Mutating a minibinder against an isochorismatase family hydrolase

The target is an isochorismatase family cysteine hydrolase from Micrococcaceae.

Target sequence: MNRLDAAKAAIVVVDIQNDFCHSDGYQGMRGKDVARVQAAVGRLEPFIQEARDLGVPVIFMQNLHDPQSDTEEWRARHLEPRDSQSCLPGTWGAEFYMLEPQPRDHVLPKARYSAFVNTGLEELLRSLGRSSVFFCGAATSICVETSLRDATCLDFLVTLVDDCCGDYSETAHNNTVCSVAGGFGAVTASRDVLEGFLVSASPVSAAG

Starting binder sequence: GRSPSESEARIRELARQFEEAQARLLELVEEDKASGGRSSSEDRAEADALRKLLIRLVKELKEELAQ

In silico complex, binder last:
């Protein structure tokens, strides 16, 4: 099987939203270093545009805090309670950071770390005939990794697009890279992913 | 704009160029893998040029198909 076959590929962009990426968003205002995430988004934007040009579907996961889906266990998952919430629906924090989904892209809301939990992502990928999934976004070690691990367990081929993922800690990012390469899928730079798509693409399908 | 038959002929020529460049790029990619990443600077330059050409051809195909 060719994991870089453009006809079987989809790109999942995880949680690239102002609350996670912008200096004035939730994470930046809590003192997290957003610079690596912002740099990854700079590389992600041209990557997804070139993938679109080759006919590869782009799916945006949008984290939206849903108080009605919160359980006691979910609220208690942190050892210290938090006094505010990120990605409240209708707020600037929940809006995408620097990226704008295009009419042919897909947008799916999510309320947990994994892009697959109660989102319809698996059904969408199957309906599009896509068996090889490329993960981009933030944070590498949390929502991206959780989503990628679920995808492997759901029998997708998976790739972490290393330079298009960001975390608030370089160490946390590198731990995910090691874990993914060790048992879940491939770790590949966006340039090499695009090269693989180019050598496998049909000129008519890629244009369409 | 082009007539339908002129557009069809242009699409066929663009697709031919795409497939030719793609086949050459695949050769270079496979040679690079076989060498363990030790491709010559000339081969790397050719691969870069082929990637740019392939991207341009896709854009031209999209423009022609949009008519």
């Amino acid at each position: 099987m060719n994991r870089l076959d453009a006809a079987k590929a989809a790109i999942v962009v995880v949680d690239i939203q102002n609350d996670f990426c912008h200096s004035d968003g939730y994470q930046g205002m809590r003192g997290k270093d957003v610079a690596r995430v912002q740099a990854a988004v700079g590389r992600l934007e041209p990557f997804i545009q070139e993938a679109r040009d080759l006919g590869v579907p782009v799916i945006f996961m949008q984290n939206l805090h849903d108080p009605q889906s919160d359980t006691e266990e979910w609220r208690a998952r942190h050892l210290e309670p938090r006094d505010s919430q990120s990605c409240l629906p209708g707020t600037w924090g929940a809006e995408f950071y620097m990226l704008e989904p295009q009419p042919r892209d897909h947008v799916l809301p999510k309320a947990r770390y994994s892009a697959f939990v109660n989102t319809g992502l698996e059904e969408l990928l199957r309906s599009l005939g896509r068996s090889s999934v490329f993960f981009c976004g933030a944070a590498t070690s949390i929502c991206v990794e959780t989503s990628l691990r679920d995808a492997t367990c759901l029998d997708f081929l998976v790739t972490l697009v290393d330079d298009c993922c960001g975390d608030y800690s370089e160490t946390a990012h590198n731990n995910t890279v090691c874990s993914v390469a060790g048992g879940f899928g491939a770790v590949t730079a966006s340039r090499d992913v695009l090269e693989g798509f180019l050598v496998s693409a049909s000129p008519v399908s890629a244009a369409g | 704009g082009r007539s339908p038959s002129e557009s069809e002929a242009r699409i066929r020529e663009l697709a031919r160029q795409f497939e030719e460049a793609q086949a050459r790029l695949l050769e270079l990619v496979e040679e690079d893998k076989a060498s363990g990443g030790r491709s010559s600077s000339e081969d790397r330059a050719e691969a870069d040029a082929l990637r740019k050409l392939l991207i341009r051809l896709v854009k031209e195909l999209k423009e022609e198909l949009a008519q």

Every structure and effect described here comes from a computational prediction, and none has been confirmed by experiment.

Were the binder to take on Q22F/K62Y, the predicted result would be a loss of binding. In the parent sequence, Q22 on the first helix hydrogen bonds to the backbone of target residues L198, V199 and A201, and rests against V199. K62, on the binder's second helix, hydrogen bonds to the backbone of target D53 and lies against A207. With aromatic rings at both positions, the model cannot place the binder reliably. Phenylalanine has no side-chain hydrogen bonds to offer, and tyrosine is stiffer than lysine, so either could be responsible. Neither mutation is kept.

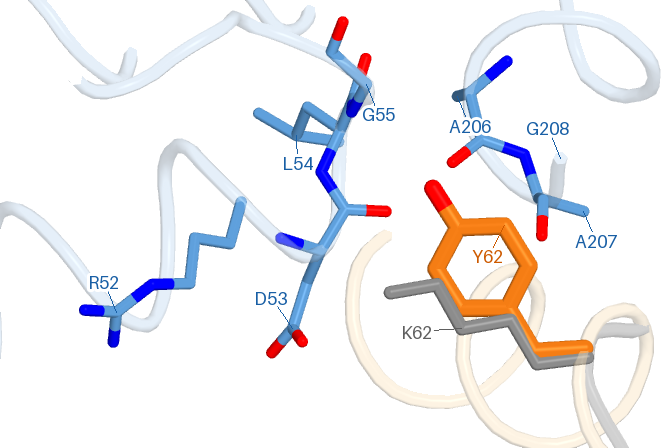
K62Y laid onto the parent's pose near target D53, A206 and A207, with the old side chain in gray, the new one in orange and target residues in blue. Dashes in these pictures mark polar contacts in a single prediction; the text counts only contacts that most of the models share.

Per the model, binding after K62R alone moves neither up nor down to any clear degree. Arginine keeps the hydrogen bond to the backbone of target D53 and the contact with A207, and its broader tip also reaches the backbone of R52 and A206. But it brings its positive charge close to the target's R104, which may offset the gain. The parent sequence stays as it is.

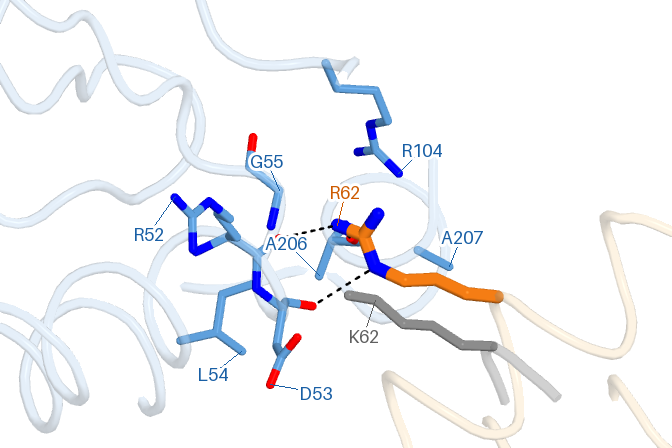
K62R with target R52, D53, R104, A206 and A207.

As far as predicted binding goes, V58I is strongly beneficial. Position 58 sits on the binder's second helix and meets target A206 both before and after the mutation. Isoleucine is branched like valine but one carbon larger, so it plausibly fills the space beside that small alanine more completely. There are changes farther away too: binder R44 now lies against target R191, despite their shared charge, and forms a salt bridge with E195, while binder F18 loses touch with A201. This suggests that the whole binder settles a little differently. V58I joins the parent sequence.

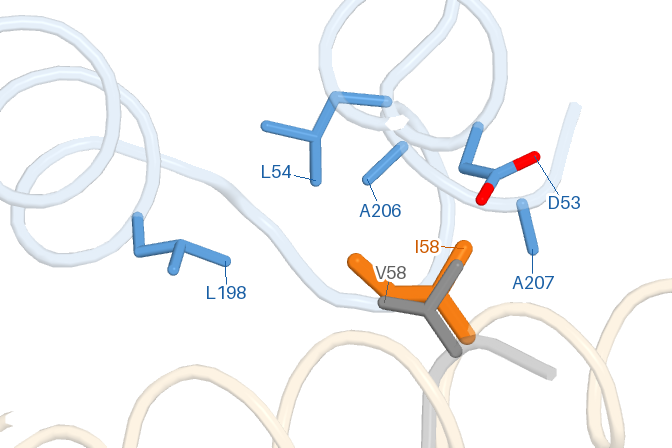
V58I with target L54, L198, A206 and A207.

If the binder carried F18A/K62S, the expected result would be a large loss of binding. In the parent, the ring of F18 on the first helix covers target P203, a favorable pairing of two nonpolar surfaces, and K62 reaches the backbone of target D53. Both replacements are much shorter and probably fall short of those partners. No dependable complex emerges, and the damage cannot be divided between the two mutations. Both are dropped.

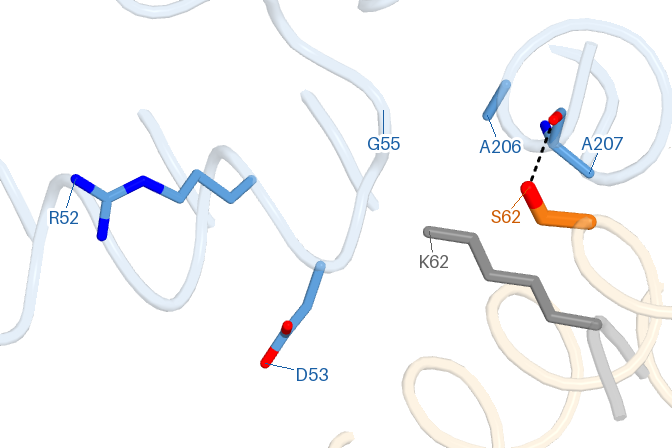
K62S with target R52, D53, A206 and A207.

After Q22K, modelled binding falls far below that of the parent sequence, and the binder no longer finds a convincing position on the target. This time the cost belongs to a single mutation. The amide of binder Q22 can both donate and accept hydrogen bonds, which suits the exposed backbone of target L198, V199 and A201. Lysine can only donate, reaches farther, and puts a charge among mostly nonpolar side chains. Any of these could spoil the fit, and Q22 stays.

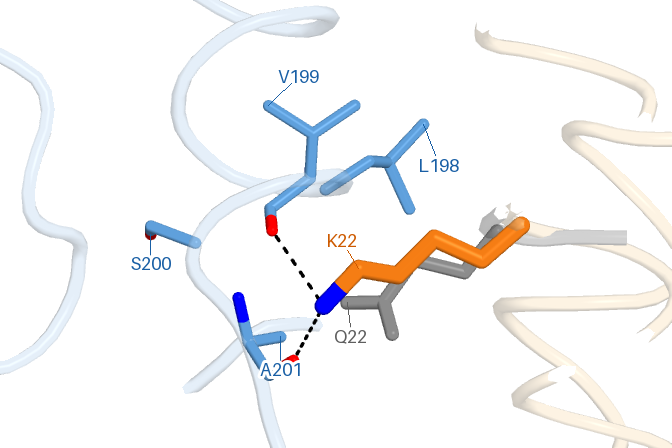
Q22K with target L198, V199, S200 and A201.

For binding the target, I55T/I58V is predicted to be highly detrimental. Both positions are on the binder's second helix, where I55 lies against target E50 and D53, and I58 against A206. The design trims nonpolar bulk from neighboring turns, and its placement becomes uncertain. Returning to valine undoes a mutation already shown to help. The smaller, polar threonine may add to the loss, since even the starting design bound in the model with valine at 58. The parent keeps both isoleucines.

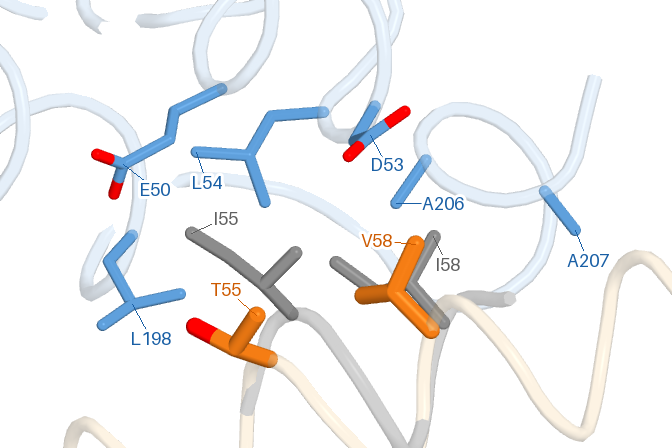
I55T/I58V with target E50, D53, L54 and A206.

Giving the binder A15I/L26T would bring a large predicted improvement in binding. Both mutations are on the first helix. A15 only grazes target P203, and the larger isoleucine brushes both P203 and V204. At position 26, threonine keeps the contact that leucine made with target V199. Elsewhere, binder V29 gains a contact with V199 and binder I58 gains one with A207. A slightly closer fit along this nonpolar stretch is a reasonable inference, though such small changes do not fully explain the size of the gain or say which mutation provides it. Both are carried forward.

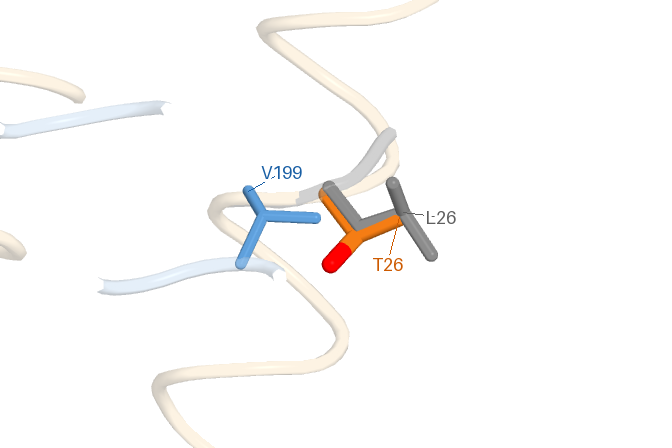
L26T with target V199.

The model has binding after I55Y/K62Y moving sharply downward from the new parent sequence. Binder I55 had been nestled against target E50 and D53, with K62 bonded to the backbone of D53. The design puts two large, rigid rings at this edge of the site, and the model cannot settle on a bound arrangement. Crowding is a plausible cause. K62Y has now appeared in two weaker designs, but always with another mutation, so its own effect remains unknown. The pair is discarded.

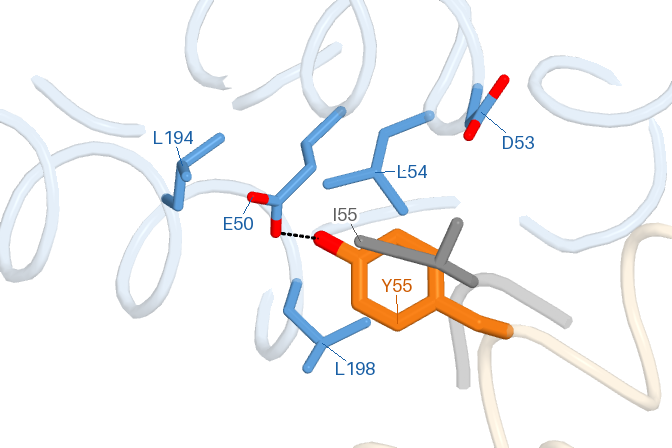
I55Y with target E50, D53, L54 and L198.

Where computed binding is concerned, F18T/D48E is very harmful. In the parent, F18 covers target P203, while D48 on the second helix forms a salt bridge with target R191 and sits near the similarly charged E195. Threonine gives up most of the ring's nonpolar surface. Glutamate keeps the negative charge but extends it, perhaps to a less favorable spot between R191 and E195. With no trustworthy structure to inspect, these explanations remain guesses, although this is the second design to suffer when F18 shrinks. Neither mutation is retained.

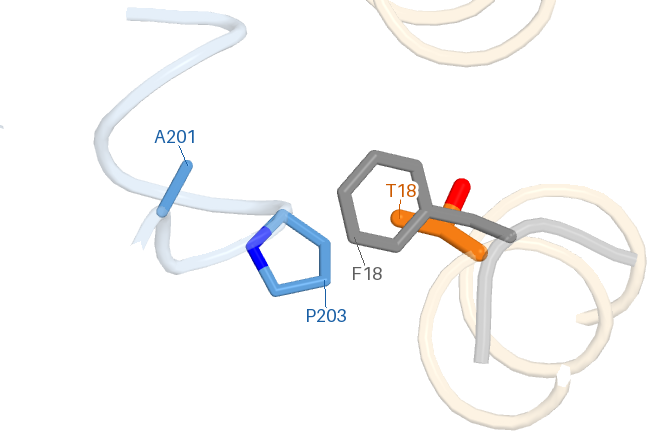
F18T with target A201 and P203.

Were the binder to adopt Q22H/L65Q, the modelled result would be weaker binding. Histidine can donate and accept like glutamine, and it preserves the hydrogen bonds to the backbone of target L198, V199 and A201. Position 65, near the end of the binder's second helix, only skims target A207 as either residue. The losses appear elsewhere: binder L25 and T26 come away from V199, and R44 loses a backbone hydrogen bond it had been making with target R191. The ring may nudge the first helix out of place, but a contribution from L65Q cannot be excluded. The parent is unchanged.

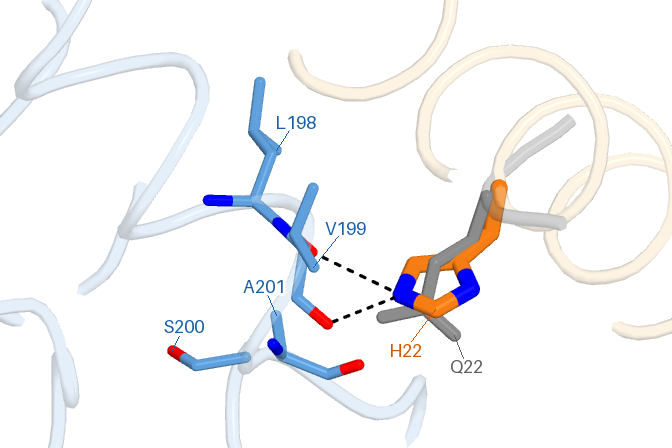
Q22H with target L198, V199, S200 and A201.

According to the model, binding after R44K/D48R drops steeply relative to the parent sequence. Both residues face target R191 from the second helix. R44 lies against it and makes a backbone hydrogen bond, while D48 supplies an opposite charge. Reversing that charge removes the salt bridge and would leave binder K44 and R48 confronting another positive residue. Repulsion is a likely reason that no reliable complex forms, even with target E195 nearby, though the switch to lysine could matter as well. R44 and D48 remain.

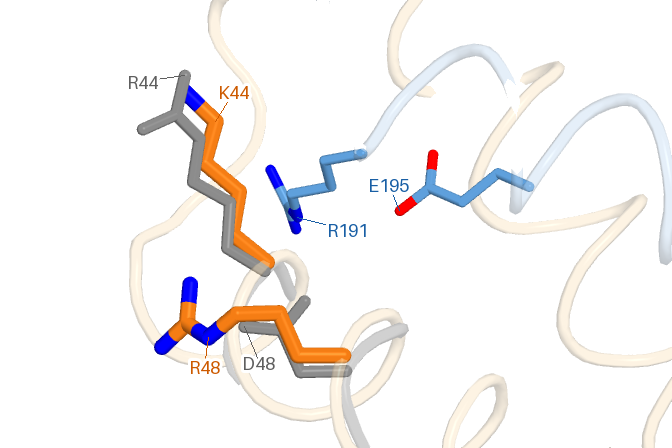
R44K/D48R laid onto the parent's pose, with target R191 and E195.

In terms of predicted binding, Q22W/V29H is severely detrimental. Tryptophan replaces the amide that bonds to the target's backbone with the bulkiest side chain available. Two turns along the first helix, histidine replaces a compact valine that fits against target E195 and V199. The model gives no clear placement for this binder. Too much bulk on the face that meets V199 could explain it, as could the loss of the Q22 hydrogen bonds. Neither mutation goes forward.

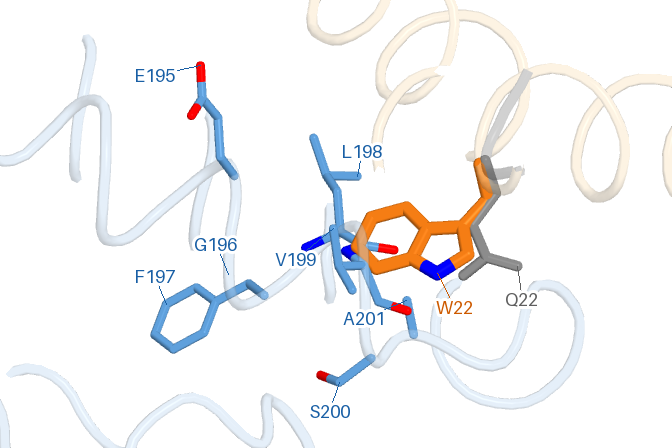
Q22W laid onto the parent's pose, with target L198, V199, S200 and A201.

With E31K/K62R in the binder, the expected result would be an improvement in binding. Position 31 on the first helix makes no consistent contact with the target as either glutamate or lysine. R62 keeps the hydrogen bond to the backbone of target D53 and adds bonds to the backbone of A206 and A207, this time without approaching R104. Meanwhile, binder D32 moves near the similarly charged target D192, and R44 loses its backbone hydrogen bond to R191.

It is tempting to credit the arginine, but K62R alone made no clear difference in an earlier background. It may sit better now, or E31K may help indirectly by shifting the binder's charge toward positive beside an acidic part of the target. Both mutations enter the parent sequence.

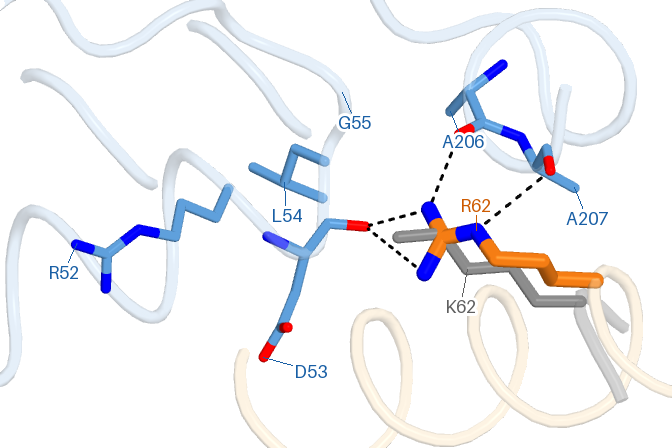
K62R with target D53, A206 and A207.

In the model, binding after E19R/A47R stays about level with the parent sequence. E19 on the first helix has no steady partner in the parent, whereas R19 lies against target P203. A47 on the second helix only just reaches target E195, whereas R47 forms salt bridges with D192 and E195. Binder D32 also moves away from D192, but V29 loses its contact with V199. Exposed salt bridges often add little, because water already satisfies the charges, and the lost nonpolar contact may cancel the rest. The mutations are not kept.

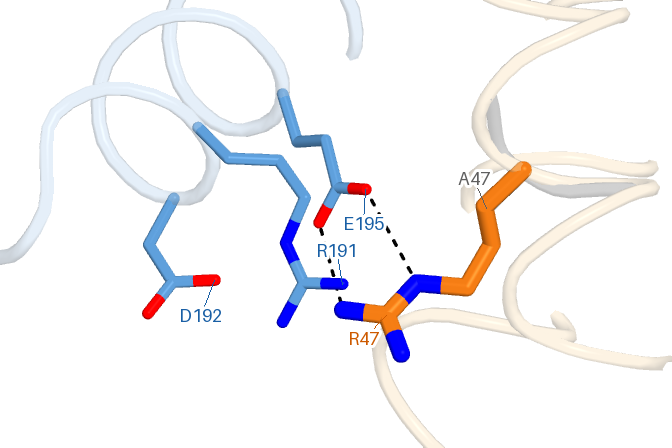
A47R with target R191, D192 and E195.

Judged by predicted binding, Q22L is strongly detrimental. Leucine is close to glutamine in size and might seem a natural partner for target V199, but its side chain cannot hydrogen bond to the backbone of L198, V199 or A201. The model loses any firm placement of the binder. As with lysine, the likely lesson is that this spot needs polar atoms in the right arrangement, and nonpolar contact does not substitute for them. Q22 is retained.

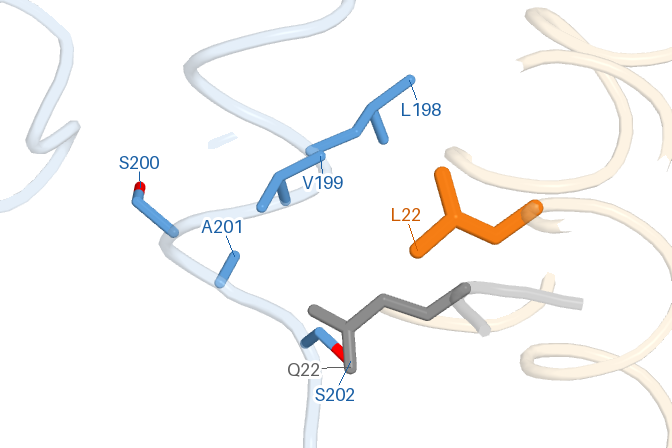
Q22L with target L198, V199, S200 and A201.

The best design overall is the starting binder with A15I/L26T/E31K/V58I/K62R. It has a confidently modelled interface and is predicted to bind far better than the start.

Final binder sequence: GRSPSESEARIRELIRQFEEAQARLTELVEKDKASGGRSSSEDRAEADALRKLLIRLIKELREELAQ

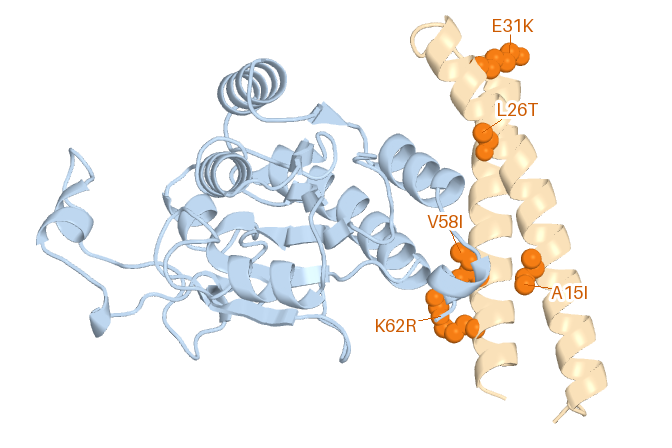
The final complex, with the target in pale blue, the binder in pale orange and side chains that differ from the start as orange spheres.

The predictions favor a binder that covers the target's nonpolar stretch from L198 to A207 while hydrogen bonding to its exposed backbone. The clearest preferences, each shown by single mutations, are for glutamine at binder position 22 and isoleucine over valine at 58. Around them, the favored design sets I15, F18 and L61 against target P203, L25 and L54 against L198, T26 and V29 against V199, and I55 against E50 and D53.

At the edges, the predictions favor a long, positive hydrogen bond donor at binder position 62, lysine or arginine, to reach the backbone of target D53. The best design also keeps a short acidic residue at 48 opposite target R191, and pairs binder R51 and K59 with target E50 and D53. Extra salt bridges to target D192 and E195 bring no clear gain in the one design that adds them with R47.

The thing most clearly to avoid is replacing Q22. With less certainty, since the mutations come in pairs, the predictions also disfavor shrinking F18 or I55, shortening the side chain at 62, putting bulky rings at 29, 55 or 62, and placing a positive charge at 48.